Designing a minibinder against a CesT family protein

A methionine, with its flexible, sulfur-containing side chain, sits in a loop of the target, among other loops, strands and a short stretch of helix. The target is a Tir chaperone protein (CesT) family protein from Duganella, possibly just one domain of it.

Target sequence: MNNYESLFYEILTLTRSEQLCWHQIGRKENAEIILNPHLVIRQFASDMRLEGNVLGLLLLERRHLYNEEDFFIEPLEERRAELLVLAEGELIASLTEMSVRLARMMELLDLAIDQSNRRLLVQPA

Starting binder, 67 residues: SEEEVLDILAELAVERLGDRQFDSVEAFLDTPVQELLYAVQQEEGVPITPKKAKSVFTRYQQLVAAR

Co-folded model of the target and the binder:
């Protein structure tokens, strides 16, 4: 089922317009549903309502895996984004650069980072 | 089915890793197997959770032991 690509773009659109807001949580949170929790650099949470249901959203900034079997280890750290979608507390989708274009995934991540940074600078109370 | 996906993943892991032995599922996942898991997750539309990854690891160990 490819509904998750269109869901991703809806999330991106809502994030661009600030109708969907991300907040940073501990990088070690949710380890029980994250495939490689030791690679997580930062973690962001949000939610959205879709057709009467509330979807939990987790956005991960993580390290790219270096593959030593190829005798080539990238010396520069490359980061990647992963979007986890939860329904009723259960993980129902995990979207990566294999699911949508890398540039769009990284845009979503950068928007979430920017939102979190702005909240720290503006501290309304 | 989910069982068939996990079997396929274990078979692919054997093709990629051969007879390597691992002390933990975490060590198993710190290999190119991680890329296989993400690729199959995308292809099949089935999230690969840590529980499923442990099941893949168990199946991998059984396959290696049978060789």
């Amino acid at each position: 089922m490819n509904n998750y690509e269109s869901l991703f773009y809806e999330i991106l659109t809502l994030t661009r317009s600030e109708q969907l807001c991300w907040h940073q949580i501990g990088r070690k949170e949710n380890a029980e549903i994250i495939l490689n929790p030791h690679l997580v650099i930062r973690q962001f949470a949000s939610d959205m309502r879709l057709e009467g249901n509330v979807l939990g959203l987790l956005l991960l900034e993580r390290r790219h895996l270096y593959n030593e079997e190829d005798f080539f280890i990238e010396p520069l750290e490359e980061r990647r984004a992963e979007l986890l979608v939860l329904a009723e507390g259960e993980l129902i989708a995990s979207l990566t650069e294999m699911s949508v274009r890398l540039a769009r995934m990284m845009e979503l991540l950068d928007l979430a980072i920017d939102q979190s940074n702005r909240r720290l600078l503006v501290q309304p109370a | 089915s989910e069982e068939e996906v996990l079997d396929i993943l274990a078979e692919l892991a054997v093709e990629r890793l051969g007879d390597r032995q691992f002390d933990s599922v975490e060590a198993f996942l710190d290999t190119p197997v991680q890329e296989l898991l993400y690729a199959v997750q995308q292809e099949e539309g089935v999230p690969i959770t840590p529980k499923k990854a442990k099941s893949v690891f168990t199946r991998y160990q059984q396959l290696v032991a049978a060789r």

All structures here are models, and the binding outcomes are predicted from them rather than measured. The starting design, our first lead, has no reliably placed binding mode. Every substitution is made in the binder.

Trial 1. D to Y at position 30, with Q to T at position 41, leaves predicted binding about the same. An acid in helix 2 becomes aromatic and an amide in helix 3 becomes a short alcohol, but the binder's placement stays uncertain.

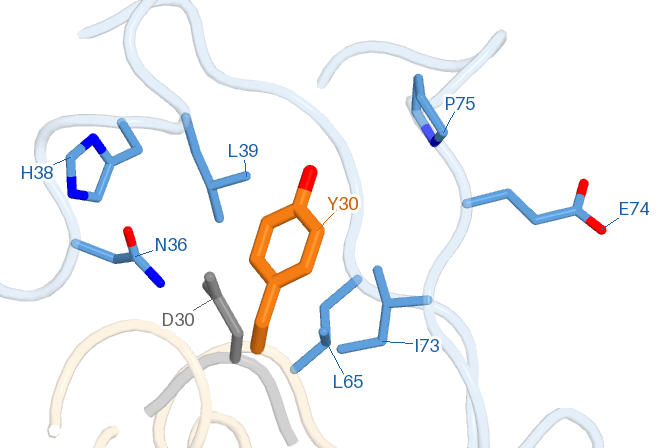
D30Y near target N36, H38 and L65, with the old side chain gray, the new one orange and target residues blue. Each close-up shows one of several predicted models, with close polar atoms joined by dashes; the description keeps to bonds found in a majority of the models.

Trial 2. D to E at position 30 scores level with the current lead. The negative charge now reaches one carbon farther, yet there is still no dependable complex to interpret.

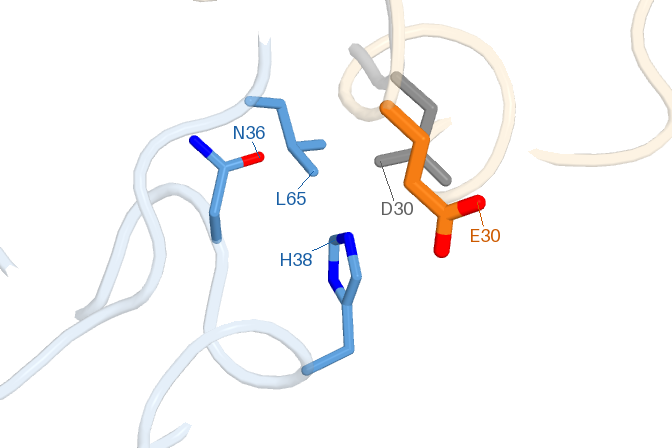
D30E with target N36, H38 and L65.

Trial 3. P to K at position 47 gives a poorer predicted binder. A rigid loop residue becomes flexible and charged. Neither version docks convincingly, so contacts cannot explain the drop.

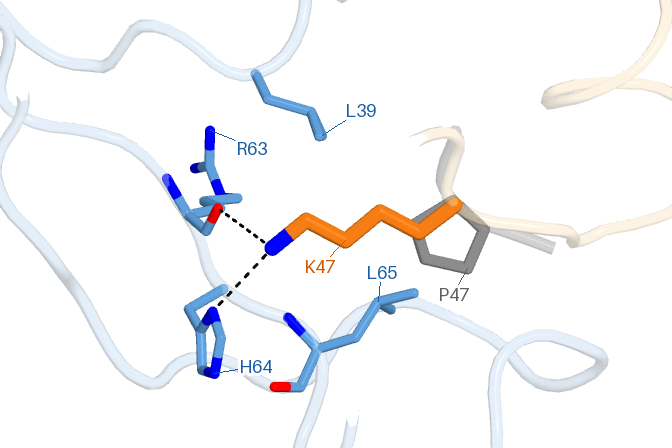
P47K with target L39, R63, H64 and L65, the old binder laid onto the new pose.

Trial 4. R to D at position 20 and Y to R at position 38 make little difference to the modelled interaction. Reversing a loop charge and adding a charge to helix 3 leave the pose unresolved, so the starting design remains the lead.

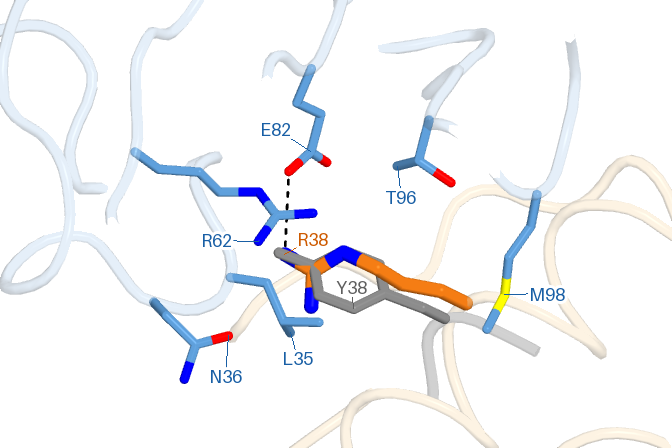
Y38R with target L35, N36, R62, E82, T96 and M98.

Trial 5. With Q to N at position 42, predicted binding is stronger. A well-defined complex appears, in which N42, on helix 3, packs against the target's loop methionine, M98, and hydrogen-bonds to its backbone and to neighboring S99. The amide is kept but shortened by one carbon, which probably suits the distance to this loop. The substitution is carried forward.

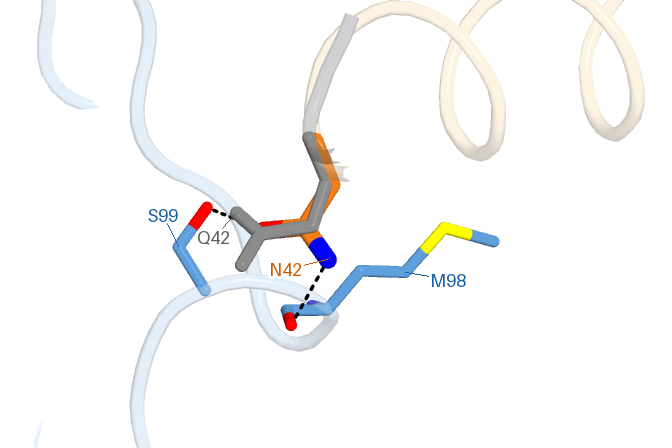
Q42N with target M98 and S99.

Trial 6. Y to F at position 38 scores above the current lead and is kept. The helix 3 tyrosine hydrogen-bonds to target N36, R62 and E82. Phenylalanine gives up those bonds but still packs against target L35, R62, E82 and T96. Both it and binder A39 lose contact with target M98. Meanwhile, binder D30 and the backbone of binder L29 gain hydrogen bonds to target N36. Removing the hydroxyl may free N36 for these partners.

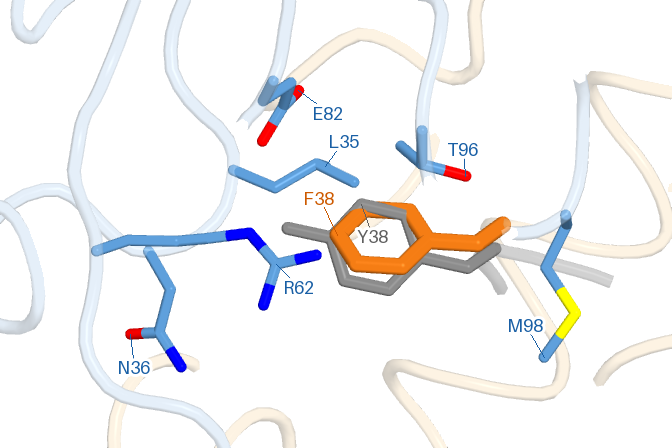
Y38F with target L35, N36, R62, E82, T96 and M98.

Trial 7. L to E at position 29, with Y to F at position 60, makes the modelled interaction far weaker. The pose becomes unreliable. Binder L29, in helix 2, bonds to target N36 through its backbone, while Y60, in helix 4, has no lasting target contact. Either substitution might disturb the binder's own packing.

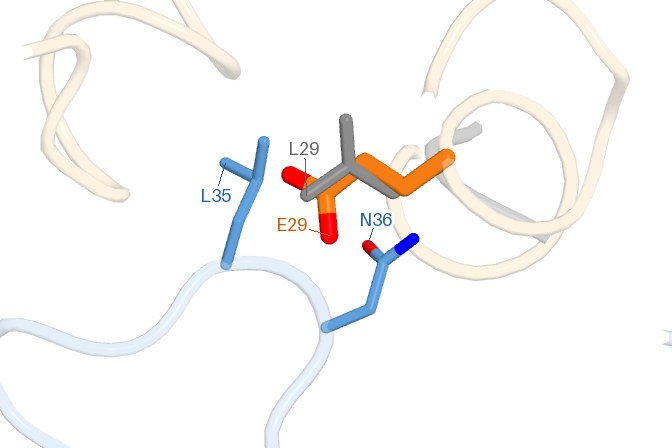
L29E with target L35 and N36.

Trial 8. R to K at position 16 and T to V at position 31 together score far below the current lead. Binder R16, in helix 1, has no regular target partner, and T31, in helix 2, only grazes target L65. Such sparse contacts do not explain why the model can no longer place the binder.

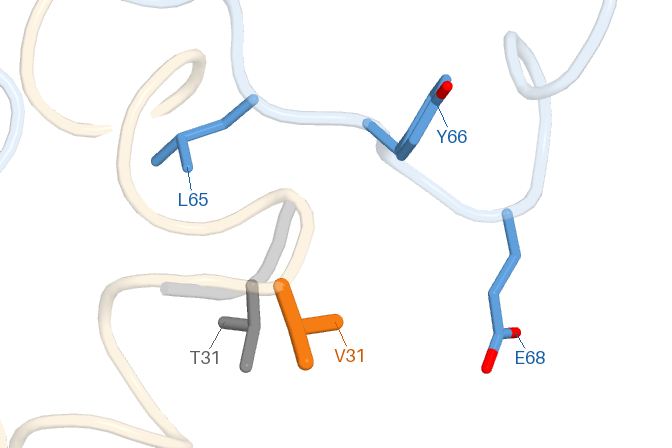
T31V with target L65, Y66 and E68.

Trial 9. T to V at position 31, on its own, is expected to give a much weaker binder. Exchanging a hydroxyl for a methyl beside target L65 is thus enough to unsettle this lead's pose, without any change at position 16. The light contact offers no clear reason.

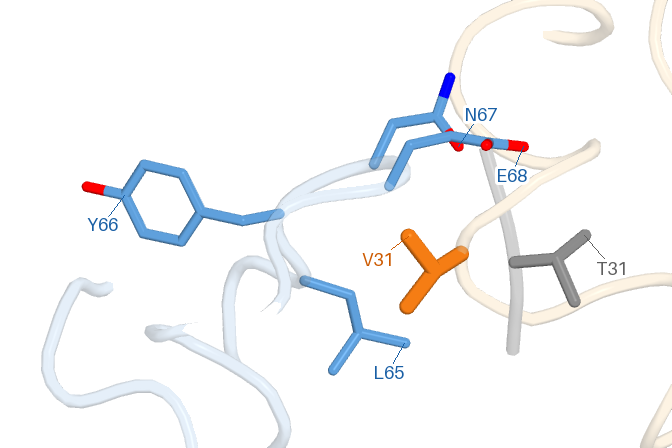
T31V with target L65, Y66, N67 and E68.

Trial 10. After E to D at position 26 and A to L at position 53, predicted binding is far weaker. Binder E26, in helix 2, brushes target N36 and H38, and A53, in helix 4, brushes target L35. The variant has no trustworthy pose. Shorter reach or added bulk could be responsible.

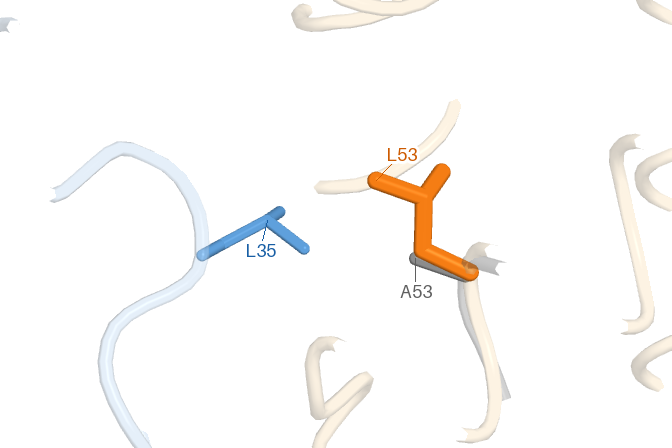
A53L with target L35.

Trial 11. P to V at position 32, with L to F at position 37, yields a far better predicted binder, which becomes the current lead. Position 32 makes no sustained target contact either way, and position 37 still only skims target L35. The changes lie elsewhere: binder V33 now packs on target L35 and N36, and binder Q34 on target H64. Binder L29 loses its bond to target N36, and binder F38 leaves target L35 and R62. Removing proline from helix 2 or enlarging a side chain in helix 3 may reseat the binder, but neither is tested alone.

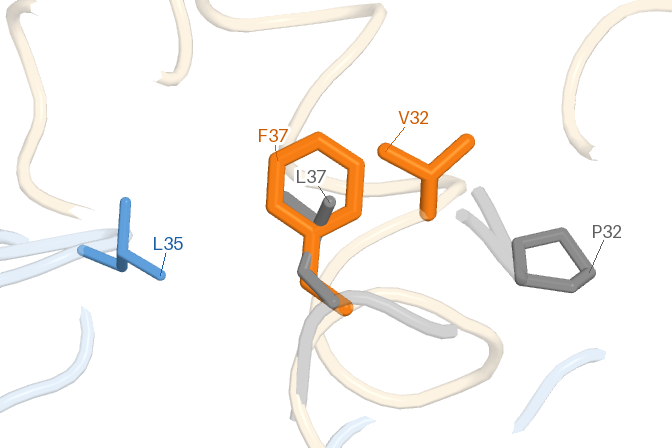
P32V and L37F with target L35, the old binder laid onto the new pose.

Trial 12. Q to N at position 41 makes predicted binding much weaker. Binder Q41 reaches from helix 3 to hydrogen-bond with S94 on a target strand. Asparagine may be too short for that, and the pose becomes uncertain. The shortening that helps at position 42 does not transfer to its neighbor.

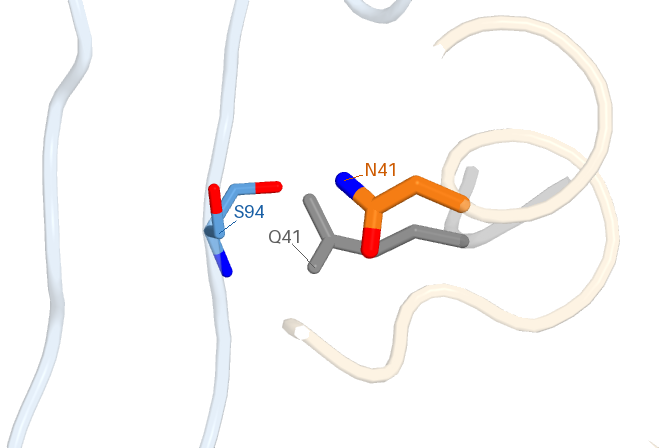
Q41N with target S94, the variant laid onto the earlier design's pose.

Trial 13. A to P at position 53 scores far below the current lead. The alanine lies lightly against target L35, whereas the variant has no settled placement. Proline lacks a backbone NH and may distort helix 4.

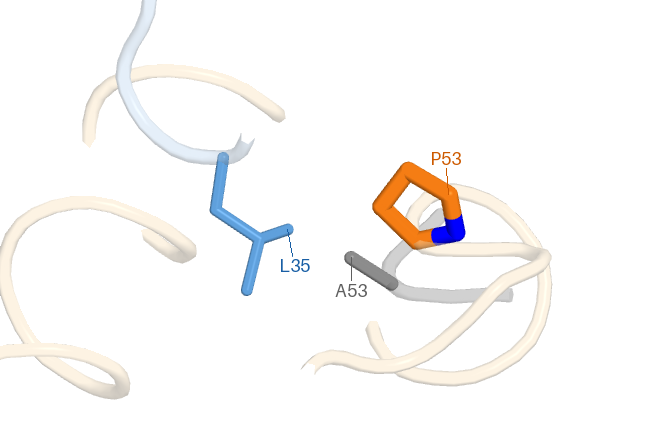
A53P with target L35, the variant laid onto the earlier design's pose.

Trial 14. G to S at position 45 and P to L at position 47 produce a much poorer predicted binder, without a credible pose. Binder G45 has no steady target partner, but P47 packs against target strand residues L91, I92 and A93. Glycine and proline both shape loops, so replacing either could spoil this fit.

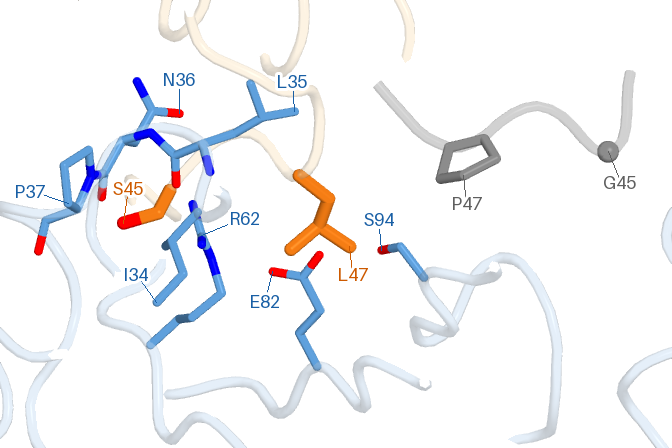
P47L and G45S with target I34, L35, R62, E82 and S94, the variant laid onto the earlier design's pose.

Trial 15. With I to L at position 8 and T to V at position 31, the modelled interaction gets stronger, and both are carried forward. Neither position, in helices 1 and 2 respectively, holds a target contact before or after, so contacts do not explain the gain. Valine 31, so costly in trial 9, is accommodated alongside L8, V32 and F37, suggesting that its effect depends on the rest of the binder.

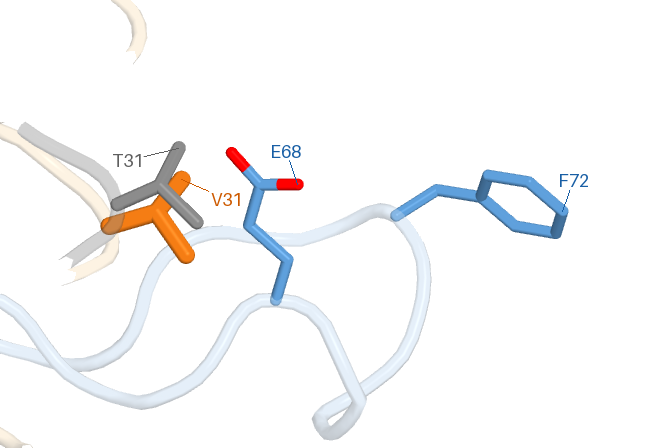
T31V with target E68 and F72.

Trial 16. Q to Y at position 34 is expected to give a weaker binder. The loop glutamine packs on target H64 and L65 and hydrogen-bonds to H64 and the L65 backbone. Tyrosine keeps the H64 packing, adds packing on target R80 and E97, and bonds to E97. However, it loses L65 and both original bonds, and binder R20 loses its salt bridge with target E68. The new contacts apparently fail to compensate.

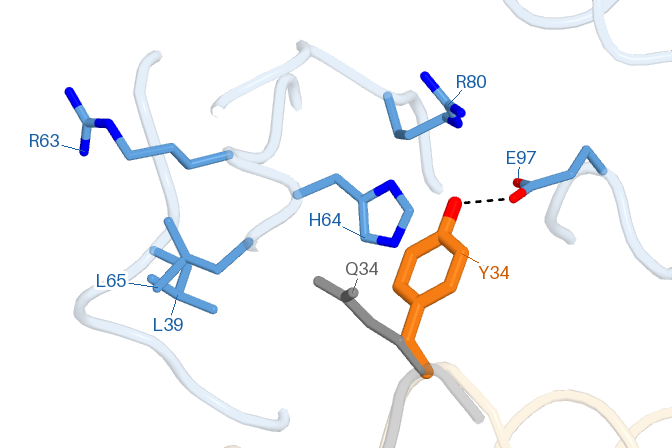
Q34Y with target H64, L65, R80 and E97.

Trial 17. E to K at position 43 leaves predicted binding essentially unchanged, and the current lead stays. Neither side chain engages the target consistently from this spot in helix 3, which probably explains why reversing the charge matters so little.

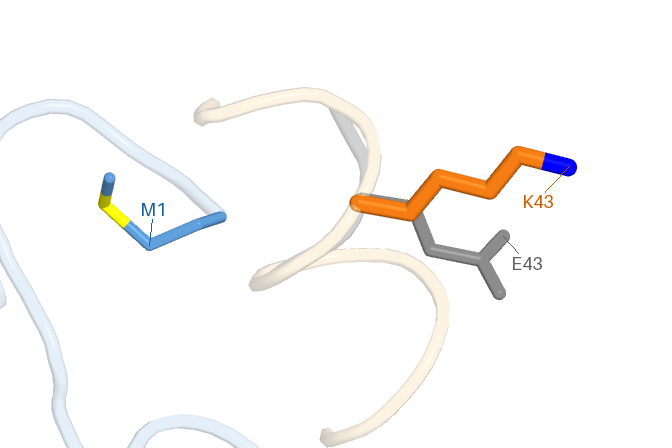
E43K with target M1.

Trial 18. R to W at position 16, with V to S at position 33, makes the modelled interaction far weaker. Position 16 remains without a steady target contact. Binder S33 trades valine's packing on target L35 and N36 for a hydrogen bond to N36. Binder L29 regains its backbone bond to target N36, and binder F37 packs on target L35. Losing valine's nonpolar contact is a plausible cause, though the tryptophan may contribute.

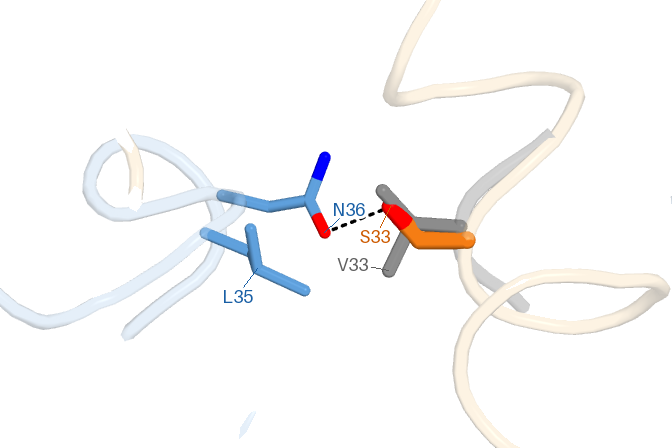
V33S with target L35 and N36.

The best design is the lead from trial 15, a far better predicted binder than the start, with a confidently modelled interface. It carries L8, V31, V32, F37, F38 and N42.

Final sequence: SEEEVLDLLAELAVERLGDRQFDSVEAFLDVVVQELFFAVQNEEGVPITPKKAKSVFTRYQQLVAAR

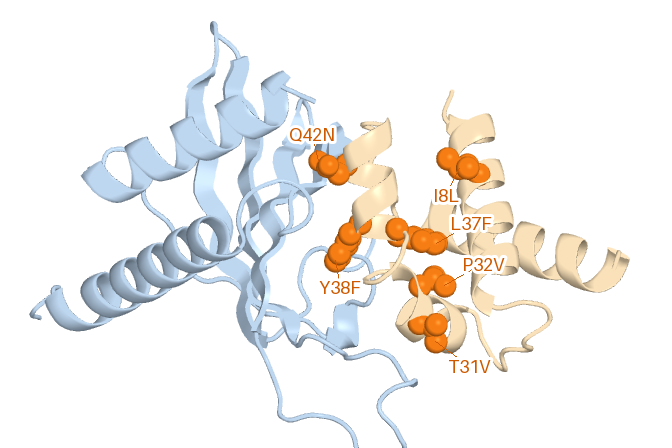
The final complex, with the target pale blue, the binder pale orange and side chains that differ from the start as orange spheres.

The predictions favor amides of particular lengths on the binder: N42 against target M98 and S99, Q41 reaching target S94, and Q34 beside target H64 and L65. At position 38 they prefer phenylalanine to tyrosine, packed on target E82 and T96.

The favored design also covers target L35 with nonpolar V33 and I48, and target M98 with A39. Binder P47 lies on target L91 to A93, and P50 on target E32 to I34. Binder D30 hydrogen-bonds to target N36 and H38, and R20 pairs with target E68. Several of these roles rest on modelled contacts alone.

The predictions argue against shortening binder Q41, a tyrosine at position 34 and a proline at position 53. From paired substitutions, they also caution against a polar residue at position 33 and against replacing the loop's G45 and P47.